User: The target is the archaeal ribonuclease VapC.

Target sequence: MTVIDTNVLVYAVLRDSEFNEGARRLLASLERWVVPSIVLYELYWFFREEGYGGEEINAVISSILRSPRTKVVGDGGKYTKRALELTKNPKRFNDMVILATAQDFGRLATYDKKLRRDAERLGIDLLP

Starting minibinder: NKKEKKALKSLKKHVKFAFDTLRFIAINFIPAEQSGTELKAVIKILNEQSDKAVKIIDKKIAKA

Here is the predicted structure of the unmutated complex.
């Protein structure tokens, strides 16, 4: 199963984004999406900072939650603990939670070059 | 009129996002194996309607 990073969802939503078509095709090709709760929080605040209203953002987030493809994953402390061990730069803590989650599912979808390098070092398969 | 242009640019932004959201919803609910032709058709319709709406708004911006 594939863990979905925040930037994949951002690109898939925003038509004018650099990787919109690629992100849309990637998501459409996957029968299941493992979505860490932290990814949903990041997605909400990204659109909030872009100036969208709560109702607009709710429509996007609710469609993810209601999709039959979505498996939302909390961590019960496990991924947080693992992320603390992985984190060298505190600014990257959220990325380390996503990475720690991807260790259990084996595959990570992301466009973030730095996170892709981290996943490779840990033997996590990458998409695209 | 600068106030009118600002309001129209805001309208454009939110209209585009509404279509972005609908397109995203289509991805979320159309099955991956069935999505080749059918998803492409839905996306094409949404993109065409978004482009039509944006053109109308852009004409009004240009006149403001």
């Amino acid at each position: 199963m594939t863990v979905i990073d925040t930037n994949v969802l951002v690109y898939a939503v925003l038509r004018d984004s650099e990787f919109n078509e690629g992100a849309r095709r990637l998501l459409a090709s996957l029968e299941r999406w493992v979505v860490p709760s932290i990814v949903l929080y990041e997605l909400y605040w990204f659109f909030r900072e872009e100036g969208y209203g709560g109702e607009e953002i709710n429509a996007v987030i609710s469609s993810i939650l209601r999709s039959p493809r979505t498996k939302v994953v909390g961590d019960g402390g496990k991924y947080t603990k693992r992320a603390l061990e992985l984190t060298k730069n505190p600014k990257r803590f959220n990325d380390m939670v996503i990475l720690a989650t991807a260790q259990d599912f084996g595959r990570l979808a992301t466009y973030d070059k730095k996170l892709r390098r981290d996943a490779e070092r840990l033997g996590i398969d990458l998409l695209p | 009129n600068k106030k009118e242009k600002k309001a129209l640019k805001s309208l454009k932004k939110h209209v585009k996002f509404a279509f972005d959201t609908l397109r995203f919803i289509a991805i979320n609910f159309i099955p991956a194996e069935q999505s080749g032709t059918e998803l492409k058709a839905v996306i094409k319709i949404l993109n065409e309607q978004s482009d039509k709406a944006v053109k109308i708004i852009d004409k009004k911006i240009a006149k403001a």

Every structure and binding outcome here comes from prediction, and none from measurement.

What does Asn28Phe + Asp51Glu do to the binder?

Expert: The modelled interface deteriorates, so the start remains the running best. Binder Asn28 hydrogen-bonds to target Ser63 and Ser67. Phenylalanine keeps contact with target Trp33 and adds Ile64, but loses those bonds, and neighbouring binder Phe29 sheds most of its contacts. Glu51 preserves the salt bridge to target Arg15, making the bulky ring the likelier cause.

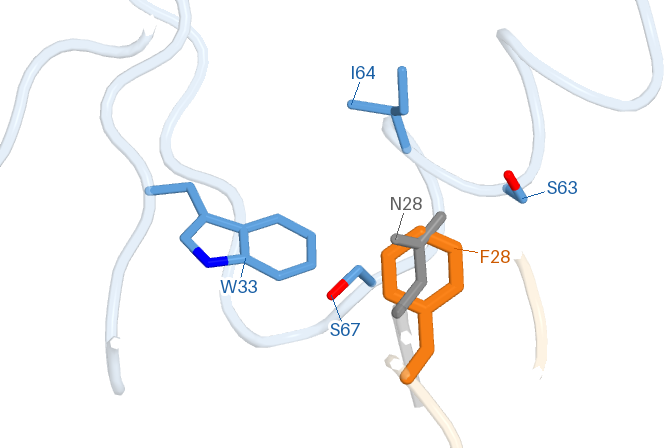
Asn28Phe beside target Trp33, Ser63, Ile64 and Ser67, with the old side chain gray, the new one orange and target residues blue. Here and below, any dashes link polar atoms that lie close in one sampled model; some don't hold up in repeat predictions, and the text doesn't count them.

User: What about Phe24Leu + Phe29Met?

Expert: This variant's modelled interface deteriorates sharply. Phe24, on the binder's first helix, sits in a hydrophobic patch of target Leu9, Ala12, Val13, Val60 and Ile64, where leucine reaches only the valines. Phe29 lies against target Ser63, Arg66, Ser67 and Pro68, whereas methionine finds no lasting contact.

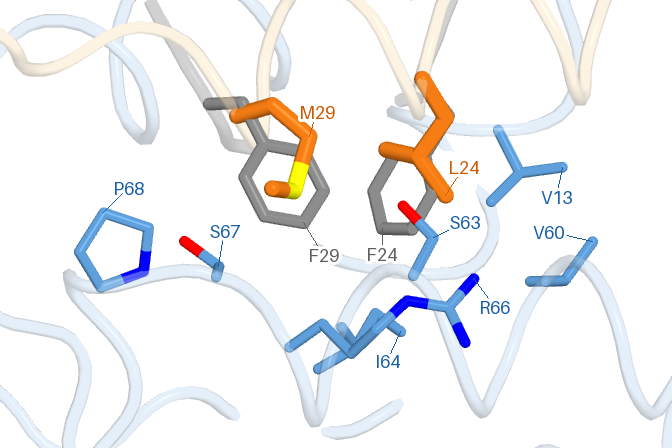
Phe24Leu + Phe29Met near target Val13, Val60, Arg66 and Pro68.

User: And Lys13Arg + Phe17Tyr?

Expert: The modelled interface deteriorates severely, and the binder cannot be placed reliably. Its original Phe17 nestles among target Val13, Leu14, Phe47, Tyr52, Glu56 and Val60. An added hydroxyl may fit poorly in that largely nonpolar site, but there are no dependable new contacts to check.

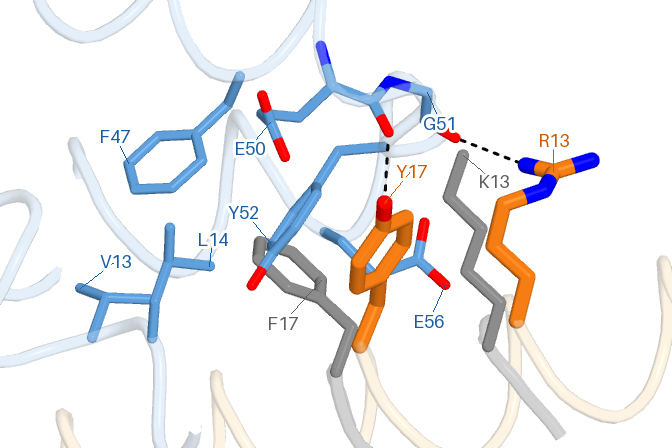
Lys13Arg + Phe17Tyr with target Leu14, Phe47, Glu50 and Tyr52.

User: How does Lys13Arg + Ile27Val fare?

Expert: The modelled interface holds about steady, and neither swap is kept. Like lysine, Arg13 bonds to the backbone of target Glu50 and touches Tyr52, which casts suspicion on tyrosine in the previous variant. Binder Val27 stays against target Arg24 while trading Trp33 for Ala28.

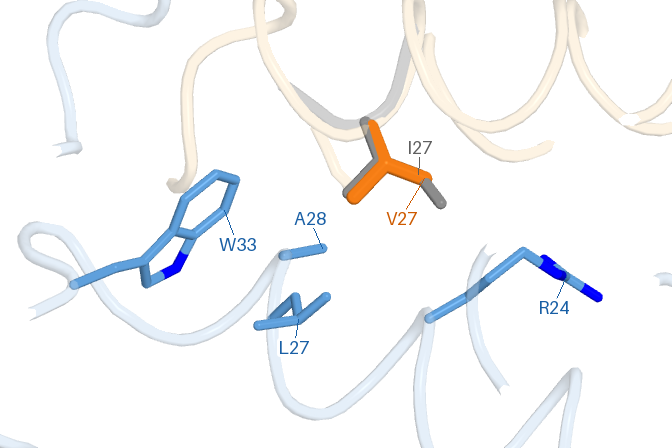
Ile27Val among target Arg24, Leu27, Ala28 and Trp33.

User: What happens with Phe24Leu + Ile27Tyr?

Expert: There is a large deterioration in the modelled interface. Binder Leu24 touches only target Val60 and Ser63. Tyr27 gains a hydrogen bond to target Arg24 but leaves Trp33, and the new bond apparently cannot make up for the lost packing.

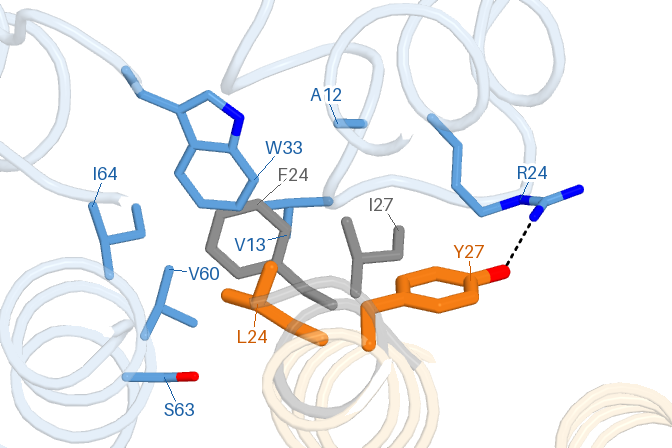
Phe24Leu + Ile27Tyr with target Arg24, Trp33, Val60 and Ser63.

User: And Phe24Trp + Pro31Ile?

Expert: The modelled interface deteriorates greatly. Binder Trp24 reaches target Leu27 and bonds to Ser63, but gives up Leu9 and Val60. Ile31, in the binder's loop, adds contacts with target Ala28 and Trp33. The larger ring may be the wrong shape for the patch, though neither swap is tested alone.

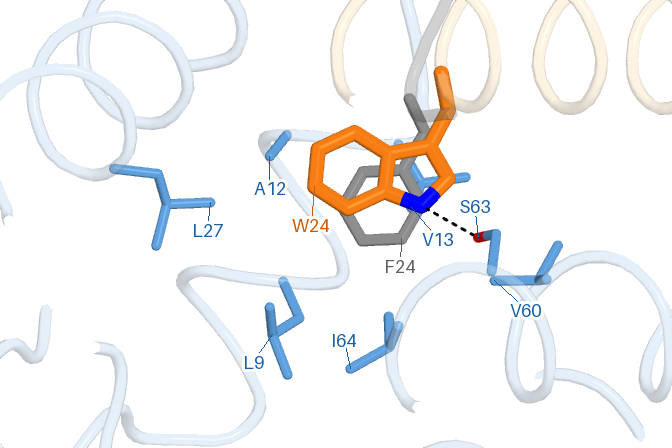
Phe24Trp among target Leu9, Leu27, Val60 and Ser63.

User: What comes of Phe24Arg + Asn47Gln?

Expert: The modelled interface deteriorates badly, with no trustworthy placement of the binder. Putting a charge into the hydrophobic patch is probably costlier than lengthening binder Asn47, which originally rests against target Arg15.

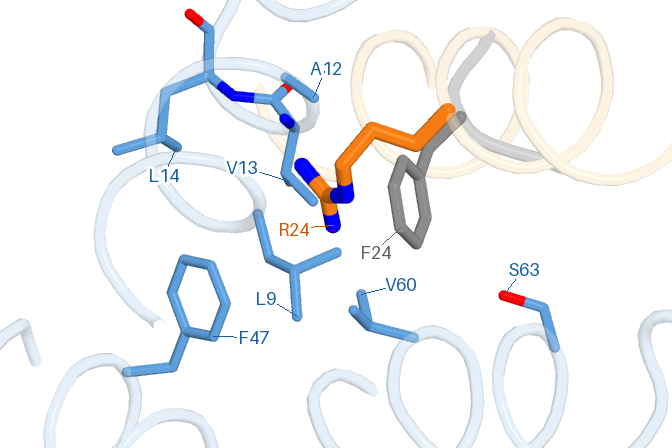
Phe24Arg laid onto the earlier design's pose, near target Leu9, Val13 and Val60.

User: How about Lys16Arg + Phe29Tyr?

Expert: Here the modelled interface deteriorates. Binder Arg16 retains the salt bridge to target Asp16, but Tyr29 only grazes target Ser63 and Arg66 and loses Ser67 and Pro68. That suggests this surface suits the plain phenyl ring better.

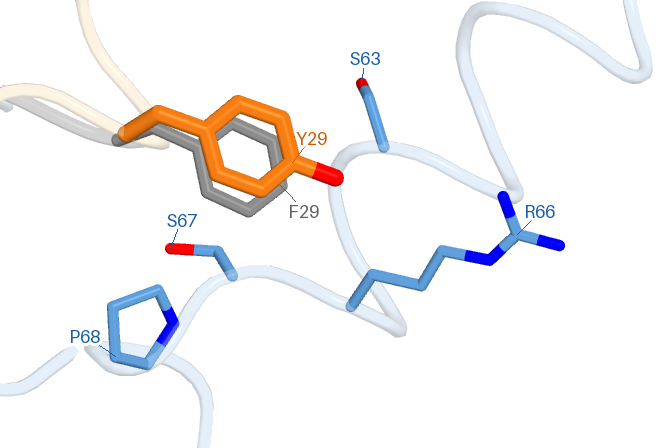
Phe29Tyr beside target Ser63, Arg66, Ser67 and Pro68.

User: What does Lys13Met + Phe24Val give?

Expert: It gives a steep deterioration of the modelled interface. Binder Val24 reaches only target Val13 and seems too short to span the patch. Met13 still touches target Tyr52, but lacks the amine to bond with the Glu50 backbone.

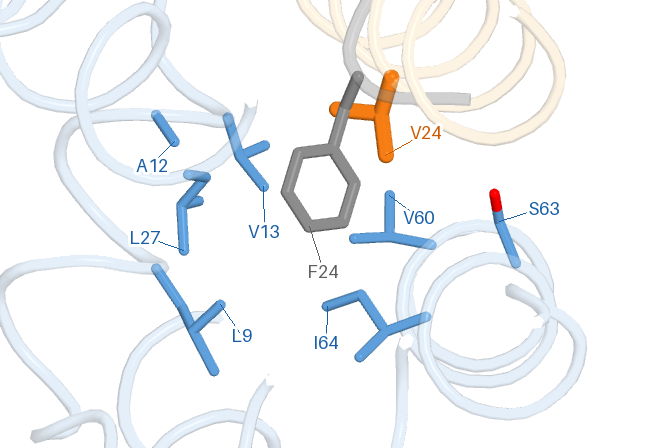
Phe24Val with target Leu9, Val13, Val60 and Ile64.

User: And Asn28Arg + Asp51Trp?

Expert: The modelled interface deteriorates heavily. Binder Arg28 touches only target Ser67, losing Trp33 and asparagine's hydrogen bonds. On the binder's second helix, Trp51 forfeits the salt bridge to target Arg15. Either loss could matter.

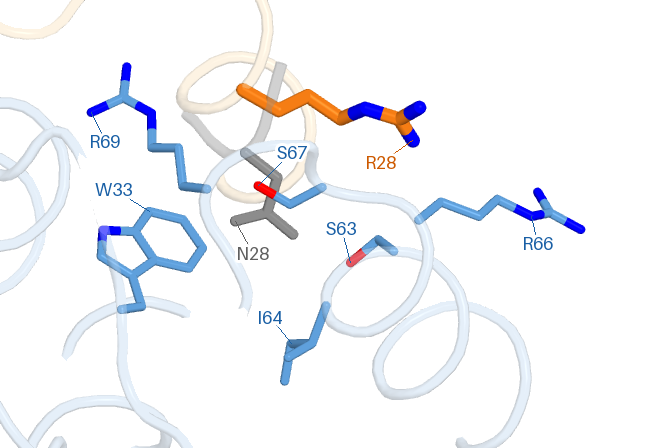
Asn28Arg near target Trp33, Ser63 and Ser67.

User: What about Lys16Arg + Phe17Ile?

Expert: With these swaps the modelled interface deteriorates sharply. The salt bridge to target Asp16 survives, but binder Ile17 retains only target Tyr52 and Glu56, and binder His14 loses its bond to Glu56. A smaller, branched side chain probably cannot fill the ring's space.

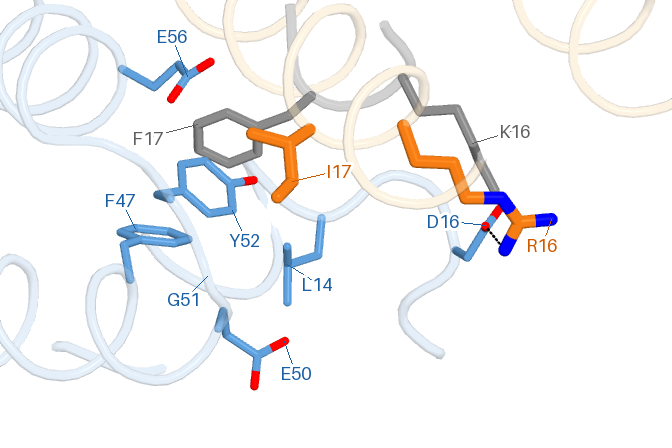
Lys16Arg + Phe17Ile with target Asp16, Phe47, Tyr52 and Glu56.

User: How does Thr21Val + Ala32Trp do?

Expert: The modelled interface deteriorates. From the binder's loop, Trp32 gains target Ser29, Leu30 and Glu31. However, binder Val21 loses target Ala59, and binder Phe17 loses target Val60. The loop's new contacts may come at the expense of the first helix's fit.

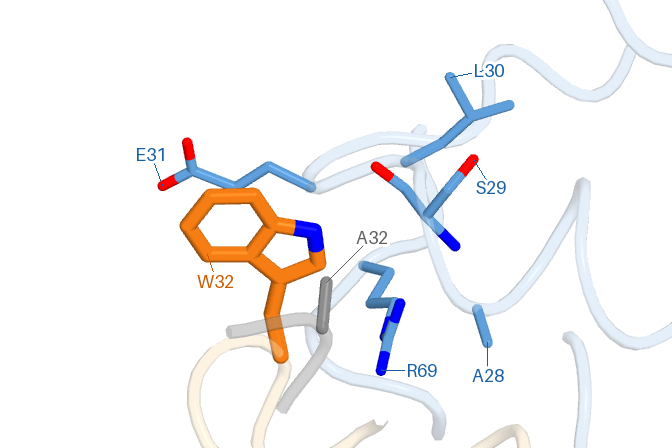
Ala32Trp beside target Ser29, Leu30, Glu31 and Arg69.

User: And Ile27Met + Asn28Ser?

Expert: The modelled interface is about level, so the start is still the running best. Binder Met27 exchanges target Arg24 for Leu27 and Ala28. Ser28 keeps target Trp33 and the backbone bond to Ser67 without bonding to Ser63, suggesting the Ser63 bonds are dispensable.

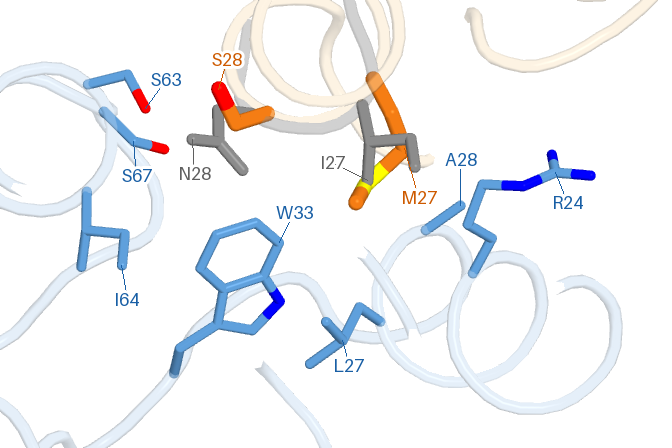
Ile27Met + Asn28Ser with target Leu27, Ala28, Trp33 and Ser67.

User: What does Gln34Gly + Ser35Ala do?

Expert: It leaves the modelled interface essentially unchanged and is not kept. Both positions lie in the binder's loop. Before and after, 34 has no stable partner and 35 merely brushes target Ala28.

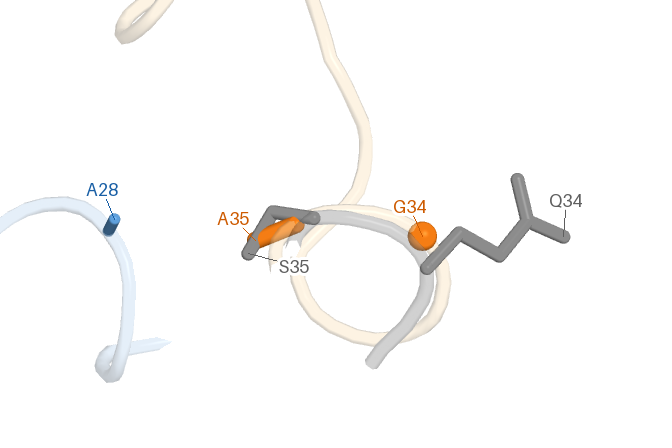
Gln34Gly + Ser35Ala near target Ala28.

User: How about Asn47Asp + Ser50Glu?

Expert: The modelled interface improves, and this variant becomes the running best. On the binder's second helix, Asn47 rests against target Arg15 and Ser50 skims it. Both replacements form salt bridges to it, joining binder Asp51, while binder Asp20 gains a bond to its backbone. Surrounding the positive charge with acids plausibly explains the gain, though the two swaps' shares are unknown.

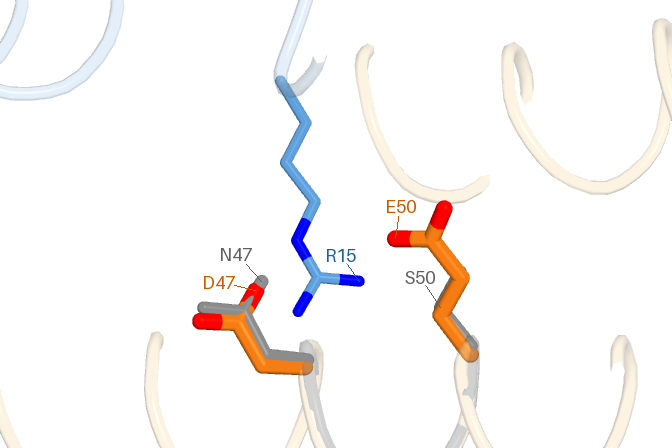
Asn47Asp + Ser50Glu beside target Arg15.

User: On that design, what does Arg23Gln + Leu39Ile do?

Expert: The modelled interface deteriorates. Binder Gln23 removes a positive charge near target Arg15 and bonds to Arg24, which looks helpful. Yet binder Phe24 loses target Leu9 and Val60, and Ile39 drops a faint contact with target Ala28. The lost packing may outweigh the charge relief.

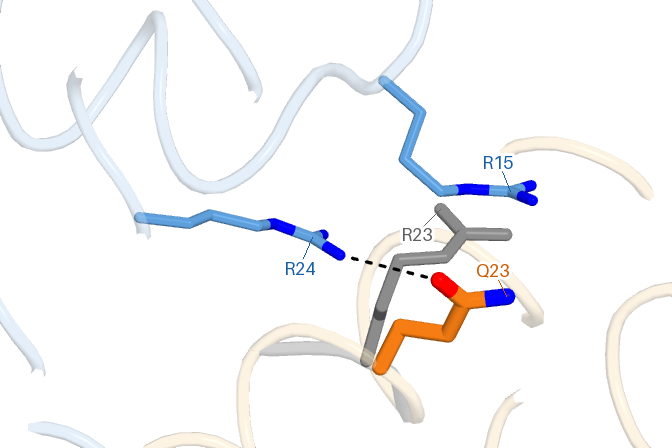
Arg23Gln with target Arg15 and Arg24.

User: And Asn28Lys + Phe29Tyr?

Expert: A large deterioration of the modelled interface follows. Binder Lys28 touches only target Ser67, losing Trp33 and the hydrogen bonds, and Tyr29 has no consistent contact. Lysine resembles arginine here, suggesting that position 28 is a poor place for a long, positive side chain.

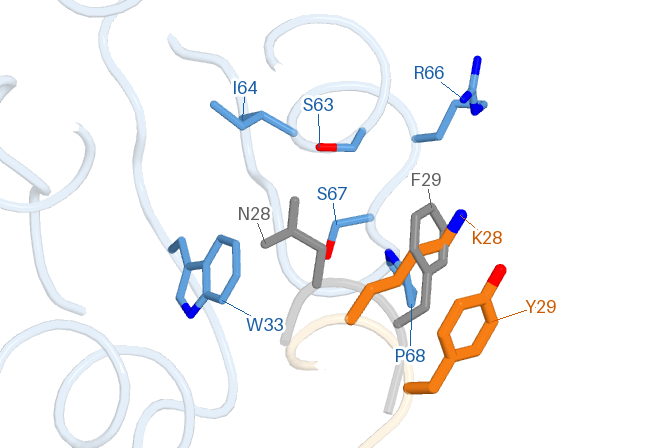
Asn28Lys + Phe29Tyr near target Trp33, Ser63, Ser67 and Pro68.

User: What about Asn28Leu + Lys55Ala?

Expert: The modelled interface improves, and both swaps join the running best. Binder Leu28 gives up the bonds to target Ser63 but fits against Trp33, Ser63 and Ile64. Unlike phenylalanine, it preserves the backbone bond to target Ser67. Binder position 55 makes no regular contact either way, so leucine's moderate, nonpolar bulk is the likelier explanation, though it is not tested alone.

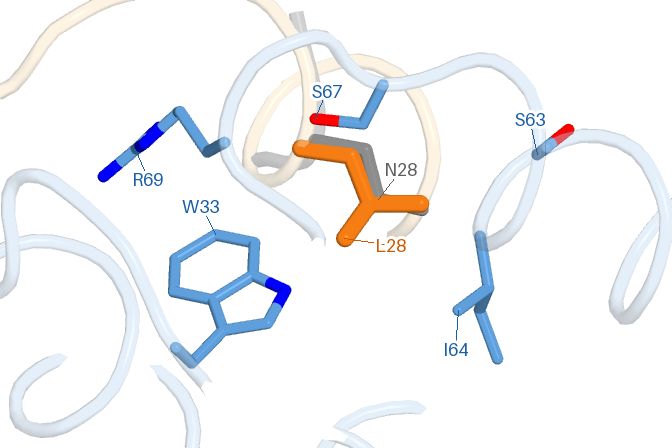
Asn28Leu among target Trp33, Ser63, Ile64 and Ser67.

User: And Phe24Val + Leu28Lys?

Expert: The modelled interface deteriorates severely, and the running best stands. Binder Val24 keeps only target Val13, and Lys28 only target Ser67. Binder Phe29 also comes away from target Arg66, Ser67 and Pro68, so packing thins at all three positions.

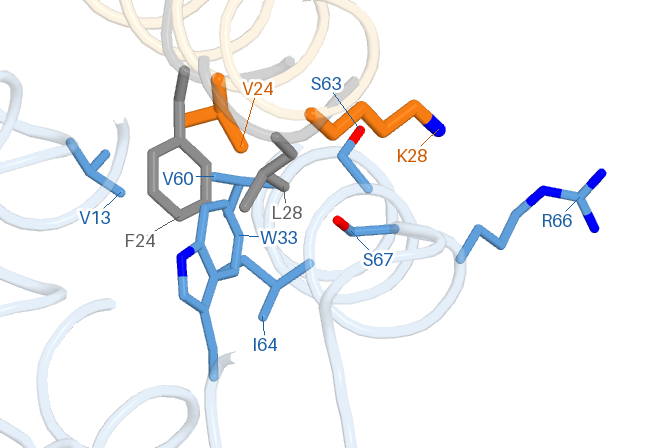
Phe24Val + Leu28Lys with target Val13, Trp33, Ile64 and Ser67.

User: Which design comes out best overall?

Expert: The one carrying Asn28Leu + Asn47Asp + Ser50Glu + Lys55Ala, whose interface is confidently predicted and improves on the start.

Its sequence is: NKKEKKALKSLKKHVKFAFDTLRFIAILFIPAEQSGTELKAVIKILDEQEDKAVAIIDKKIAKA

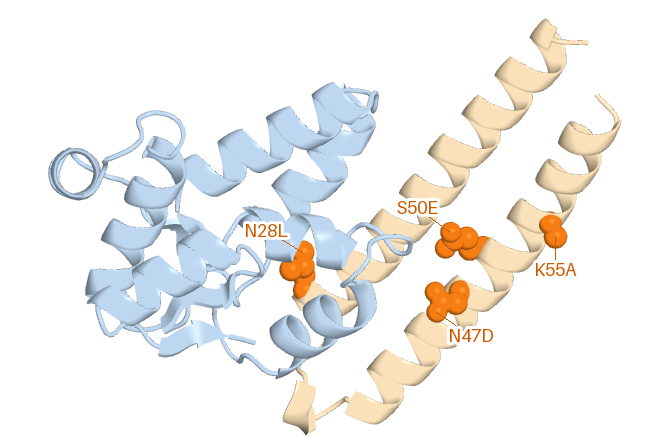
The final complex, with the target pale blue, the binder pale orange and side chains that differ from the start as orange spheres.

User: What does this target want from a binder?

Expert: The predictions favor a first helix with phenylalanine at three positions: 17 against target Leu14, Phe47 and Tyr52, 24 in the patch around target Val13, Val60 and Ile64, and 29 against target Arg66 to Pro68. They also favor a medium-sized nonpolar residue, leucine, at binder position 28 beside target Trp33. On the second helix, they favor acids at 47, 50 and 51 around target Arg15.

Binder positions 13, 27, 34 and 35 appear to tolerate modest swaps. Since all swaps come in pairs, preferences at single positions are inferences, but the predictions argue against replacing any of the three phenylalanines, putting a positive charge or aromatic ring at 28, or gaining peripheral contacts at the cost of the central packing.